Antibody recognition of an acidic surface on a nucleotidyltransferase domain

A protein surface crowded with carboxylates poses a problem of compensation. These groups are well hydrated, and a binder that covers them must replace the water it displaces while also fitting the nonpolar side chains among them. The site studied here was of this kind, spread over helix, strand and loop on a polymerase beta nucleotidyltransferase domain-containing protein from a Latescibacteria bacterium. All structures and binding outcomes were computed from modelled complexes, and none was measured.

Target sequence: MFETDVLDRALKARRGQRNRERVALIDHVASALRVCREKYGVREAFIVGSLIFPHRWDHKSDVDVAIGGASNHILDVMKVVEDVVERDVDVIDLDLHMSADRFRKKGMKIYG

Starting antibody Fv: VH: QVQLQQSGPELVKPGASVKISCKASGYTSDDGYSSWVKQRPGEGPEWIGRIDTDNGKISSTGKFKDKATLTADKSSNTAYIHLSSLTSEDSAVYFCARSLGPFTLAYWGQGTTLTVSS VL: DIQMTQSPASLSASVGEAVTITCRLSENVYVRVAWYQQKQGKSPQLLVYRASTLFEGVPSRFSGSGSGTQFSLKINSLQPEDFGTYYCQHIKNRLYTFGGGTKLEIK

Numbering is sequential along each chain. Antibody residues are marked HC for the heavy chain or LC for the light chain, and unmarked residues belong to the target. In the starting complex, HC Y33, HC D52 and HC P102 gathered around K79 on a target helix, and LC Y49 rested against L75. LC R32, LC K92 and LC R94 met the acidic stretch from E82 to D88. Each variant was made from the best design so far, the current lead, and compared with it.

The first variant combined D to S at HC position 54, L to F at HC position 100 and R to Y at LC position 32. With these mutations, affinity was expected to fall sharply, and they were not kept. LC R32, in CDR-L1, had formed a salt bridge with E82 and a hydrogen bond to the V89 backbone, whereas the two HC residues had made little or no contact. The variant had no reliable pose. Losing the arginine was a plausible cause, though not an isolated one.

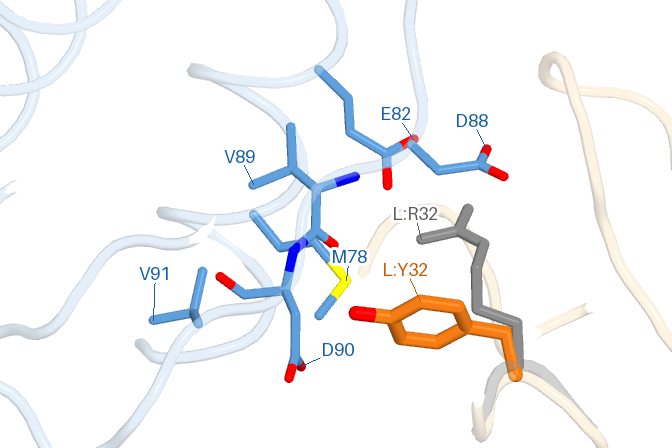
R to Y at LC position 32, overlaid on the earlier pose near E82, D88 and V89, with the old side chain gray, the new one orange and target residues blue. Only one of the repeated predictions is pictured each time, with dashes for its possible hydrogen bonds; only those that persist from model to model count as bonds in the text.

According to the model, Y to D at LC position 30 decreased binding, and the lead was unchanged. This CDR-L1 tyrosine had no steady target contact, and the variant could not be placed with confidence. Repulsion between a new carboxylate and the acidic surface may have been responsible.

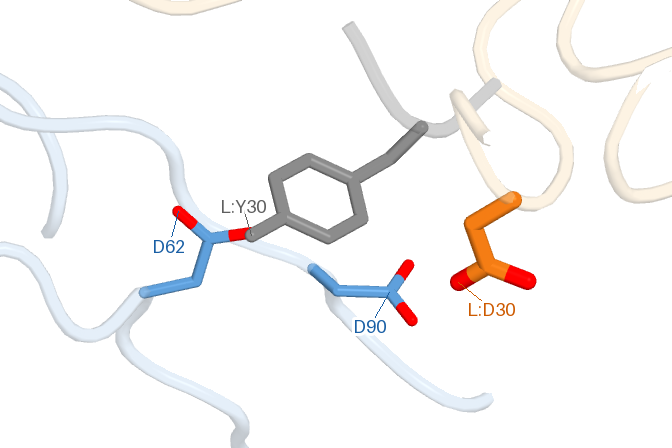
Y to D at LC position 30, with target D62 and D90.

Incorporating L to R at HC position 100 was predicted to boost affinity, and this variant became the current lead. The leucine, in CDR-H3, had only grazed L75. Arginine formed a salt bridge with D76 and a hydrogen bond to the N72 backbone, a pairing well suited to its long reach and multiple donors. Elsewhere, HC R50 and HC Y33 engaged E82, while LC R32 left E82 and the V89 backbone for D62.

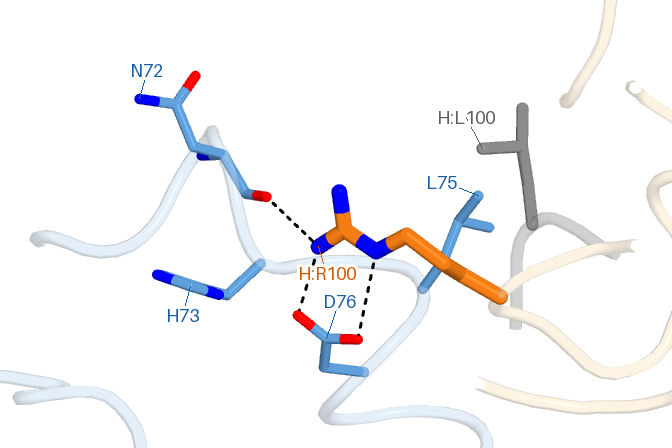
L to R at HC position 100, with target N72, L75 and D76.

For R to Y at LC position 94, the predicted outcome was a large loss of affinity, so the arginine stayed. From CDR-L3 it had lain against E82, E86 and R87 and donated a hydrogen bond to the E86 backbone, while its own backbone bonded to D88. No dependable pose emerged with tyrosine, perhaps because this acidic region favored a flexible cation.

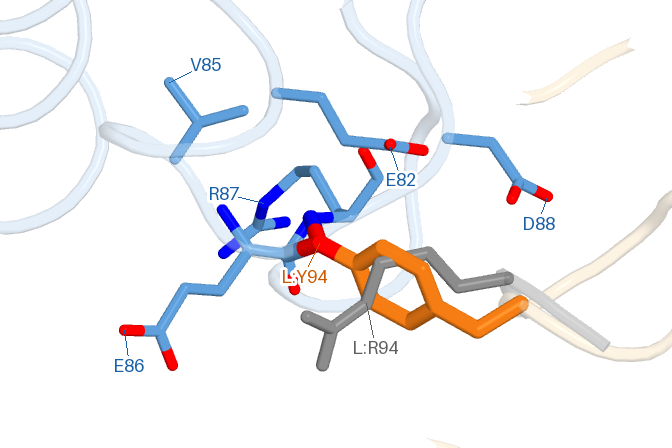
R to Y at LC position 94, with target E82, E86, R87 and D88.

The variant with N to R at LC position 93 was predicted to bind less avidly than the current lead, and was set aside. Both residues bonded to D88 through the backbone, so the added charge found no partner. HC Y33 and LC R94 also lost their contacts with E82. Positive charge alone was apparently not enough.

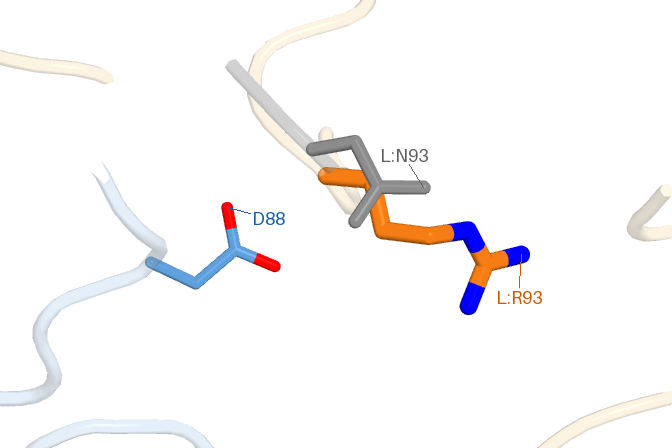
N to R at LC position 93, with target D88.

As far as predicted binding went, the combination of S to F at HC position 29, D to T at HC position 30 and T to V at HC position 104 was beneficial, and it became the current lead. The two CDR-H1 positions made no steady contact before or after, and HC V104 brushed L75 just as the threonine had. HC Y33 lost its hydrogen bond to E82. The contacts did not explain the gain, and no single mutation could be credited.

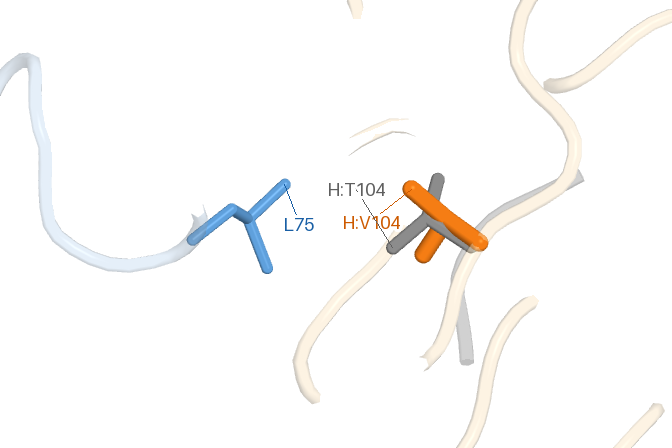
T to V at HC position 104, with target L75.

With R to K at HC position 100, Y to L at LC position 30 and R to G at LC position 94 together, affinity was expected to drop steeply, and none was retained. In the lead, HC R100 paired with D76, LC Y30 now rested on D90 and I92, and LC R94 lay along E82, E86 and R87. All were disturbed at once and no credible pose remained, so the adequacy of lysine by itself was left open.

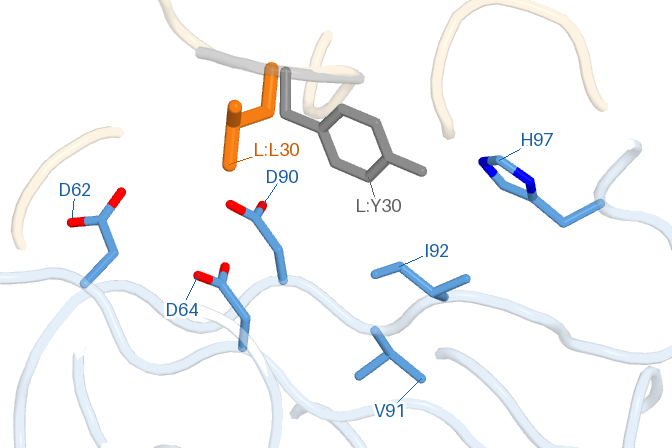
Y to L at LC position 30, overlaid on the earlier pose near target D90 and I92.

In the structural model, D to E at HC position 52 greatly decreased binding, and aspartate was kept. Either acid at this CDR-H2 position formed a salt bridge with K79 while sitting near the like charge of D83. With glutamate, however, HC R50 lost E82 and HC P102 lost M78. The extra methylene probably preserved the ion pair at the expense of the surrounding fit.

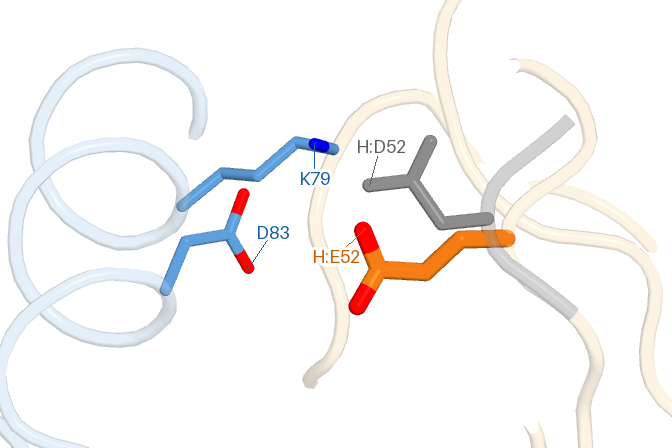
D to E at HC position 52, with target K79 and D83.

Introducing R to L at LC position 32 was predicted to reduce affinity severely, and the lead stood. The arginine had formed salt bridges with D62, D88 and D90. Leucine packed against M78 but offered those carboxylates nothing, and LC R94 lost its bond to the E86 backbone. A nonpolar contact seemed a poor exchange for a cation in this acidic cluster.

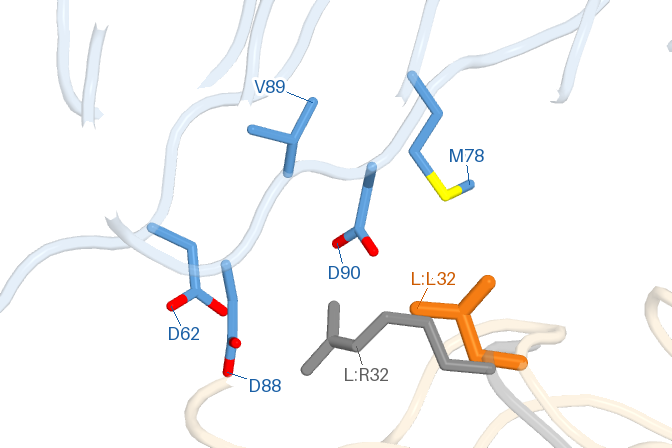
R to L at LC position 32, with target D62, M78, D88 and D90.

R to Y at LC position 94 was tried again, now in the newer lead. The predicted outcome was once more a large loss of affinity, and it was discarded. This time tyrosine settled against E82, E86 and R87 and bonded to the backbones of the latter two. The backbone bond to D88 disappeared, as did the packing of HC P102 on K79, although HC V104 gained L75 and LC K92 gained D62. So similar a footprint suggested that the missing charge mattered.

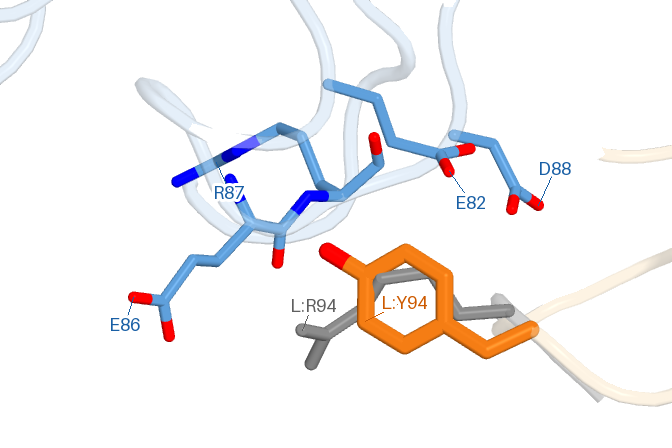
R to Y at LC position 94, with target E82, E86, R87 and D88.

The variant with Y to W at HC position 33 was expected to bind less avidly than the current lead, which was retained. Tryptophan in CDR-H1 still packed on K79 but did not reproduce the tyrosine's hydrogen bond to D83. HC V104 gained L75, while HC P102 lost K79 and LC Y30 lost I92. The smaller ring and its hydroxyl appeared to fit the helix better.

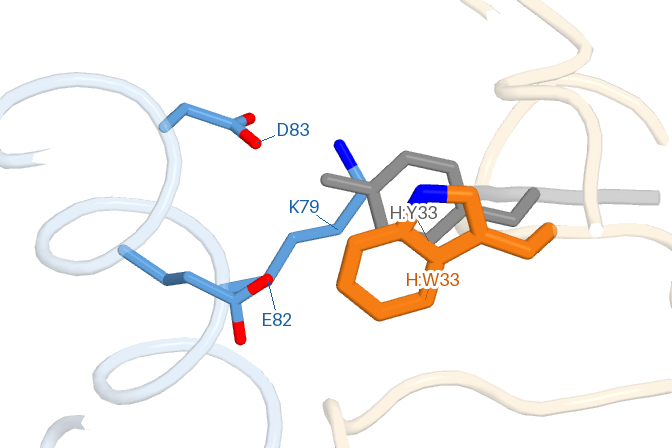
Y to W at HC position 33, with target K79 and D83.

For modelled binding, the combination of G to S at HC position 32, K to Q at HC position 57 and I to Q at LC position 91 was detrimental, and it was not adopted. HC K57, in CDR-H2, had formed a salt bridge with E86 that glutamine did not replace. HC S32 made no steady contact, and LC Q91 only skimmed E82 and D88. LC R32 also moved from D62 to E82, which HC R50 released. The lost ion pairs may have contributed, but the mutations were not separated.

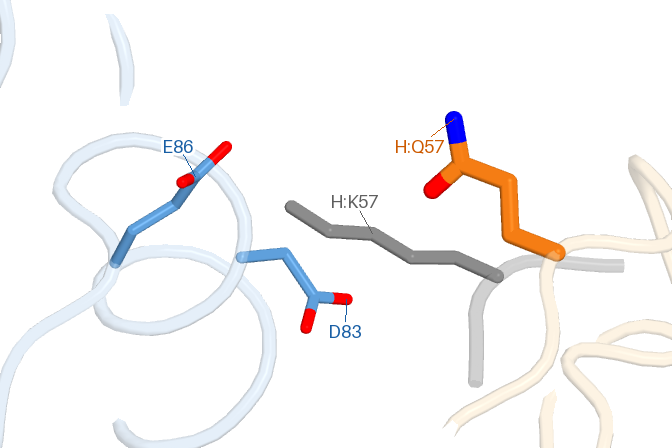
K to Q at HC position 57, with target D83 and E86.

In the event of P to F at HC position 102, affinity was predicted to decrease markedly, so proline remained. This CDR-H3 residue had nestled against M78, K79 and E82, and phenylalanine yielded no trustworthy pose. The aromatic ring was probably too large for the space, and the loop may also have missed proline's rigidity.

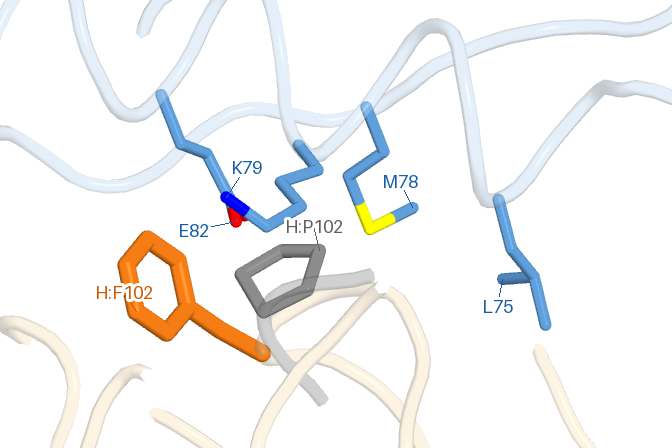
P to F at HC position 102, with target M78, K79 and E82.

According to the model, P to S at HC position 102 decreased binding, and it was not carried forward. Serine hydrogen-bonded to E82 through both side chain and backbone but gave up the packing on the helix. Salt bridges from HC R50 to E82 and LC R32 to D88 were lost, while LC R50 gained one with D90. Together with phenylalanine, this suggested a need for compact nonpolar packing.

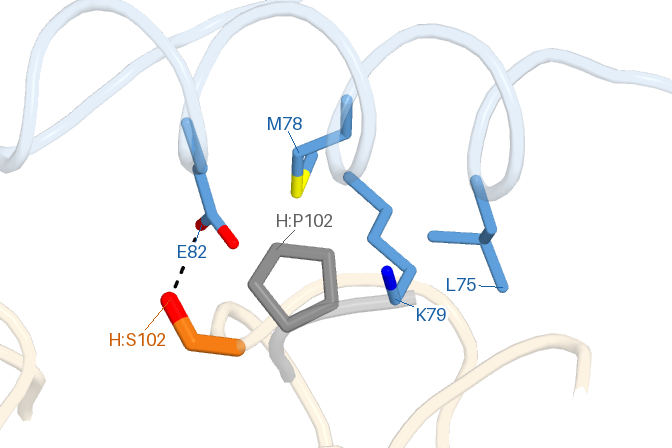
P to S at HC position 102, with target M78, K79 and E82.

Incorporating three LC mutations, Y to H at position 49, I to D at position 91 and N to H at position 93, was predicted to reduce affinity, and the lead was unchanged. Histidine at framework position LC 49 made only glancing contact with L75, where tyrosine had packed. LC D91 brought an acid up to D88, and LC H93 kept the backbone bond to that residue. LC R32 traded D62 and D88 for E82, which HC R50 lost. Weaker packing and charge repulsion were both possible causes.

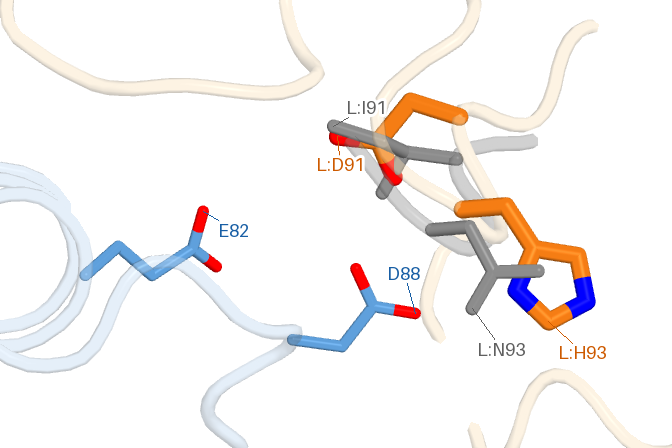
N to H at LC position 93 and I to D at LC position 91, with target E82 and D88.

For G to Y at HC position 101, P to Y at HC position 102 and K to N at LC position 92 together, the computed outcome was a large loss of affinity, and all were dropped. HC G101 had lain lightly against L75 and K79, and LC K92 against D62 and D88. No convincing pose was found. Two bulky rings probably crowded the helix, consistent with phenylalanine at HC 102, though the individual effects were unknown.

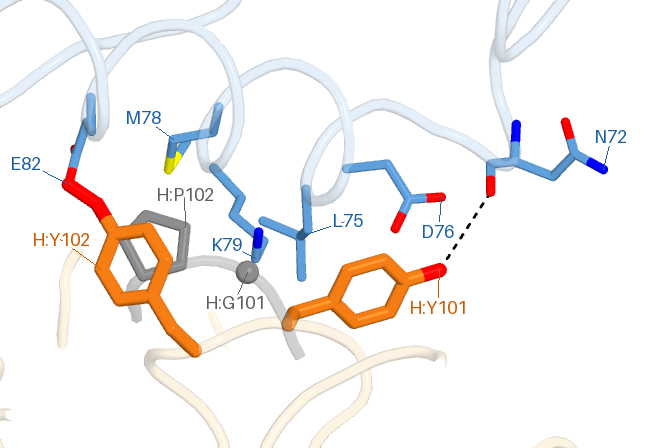
G to Y at HC position 101 and P to Y at HC position 102, with target L75, M78, K79 and E82.

The variant with I to Y at LC position 91 was predicted to bind more avidly, and it became the current lead. Isoleucine in CDR-L3 had scarcely reached E82. Tyrosine packed on M78 and E82 and hydrogen-bonded to E82, while neighboring LC K92 gained a salt bridge with D88. A ring tipped with a hydroxyl seemed to suit this mixed patch, where glutamine and aspartate had made only marginal contact.

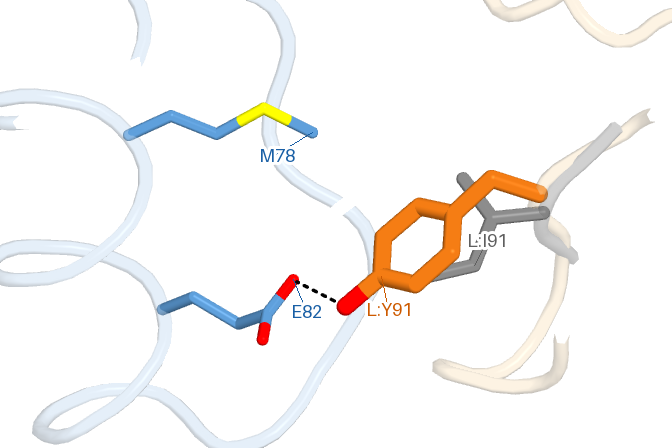
I to Y at LC position 91, with target M78 and E82.

As far as predicted binding was concerned, D to P at HC position 52 was strongly detrimental, and aspartate stayed. Proline could not supply the salt bridge to K79 and may have distorted CDR-H2, and the complex had no reliable pose. Taken with the glutamate result, this implied that both charge and length mattered here.

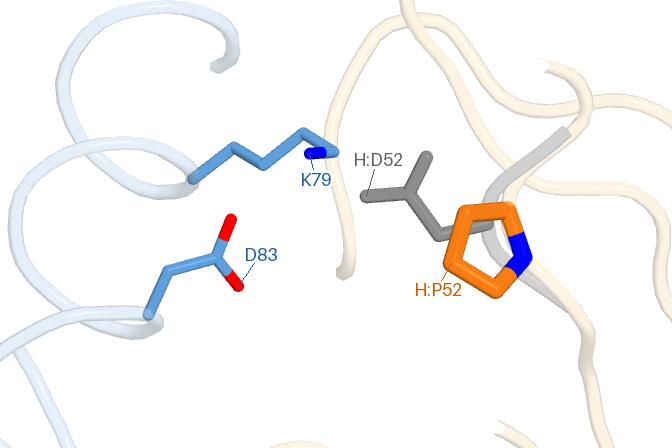
D to P at HC position 52, overlaid on the earlier pose near target K79 and D83.

The best design overall carried S to F at HC position 29, D to T at HC position 30, L to R at HC position 100, T to V at HC position 104 and I to Y at LC position 91. It was predicted to bind far better than the starting antibody, with a confidently modelled interface.

Final antibody Fv: VH: QVQLQQSGPELVKPGASVKISCKASGYTFTDGYSSWVKQRPGEGPEWIGRIDTDNGKISSTGKFKDKATLTADKSSNTAYIHLSSLTSEDSAVYFCARSRGPFVLAYWGQGTTLTVSS VL: DIQMTQSPASLSASVGEAVTITCRLSENVYVRVAWYQQKQGKSPQLLVYRASTLFEGVPSRFSGSGSGTQFSLKINSLQPEDFGTYYCQHYKNRLYTFGGGTKLEIK

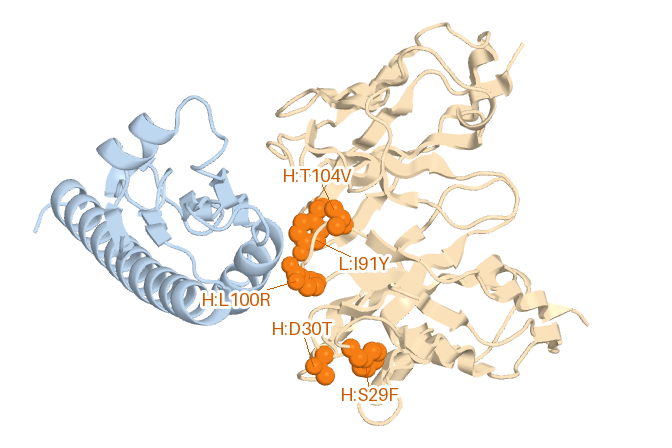
The final complex, with the target pale blue, the antibody pale orange and side chains that differ from the start as orange spheres.

For this target, the predictions favored arginines placed at particular acidic groups: HC R100 at D76, LC R32 among D62, D88 and D90, and LC R94 along E82 and E86. HC R50 and LC K92 added salt bridges to E82 and D88. At K79 they favored a short acid, HC D52, alongside HC Y33 with its hydroxyl on D83. Around M78 they favored compact proline at HC 102 and tyrosine at LC 91, with LC Y49 covering L75 in the final complex. They disfavored neutral replacements for the LC arginines at 32 and 94, an acid at LC 30, larger side chains at HC 33, HC 52 and HC 102, and a positive charge that reached no partner, as at LC 93.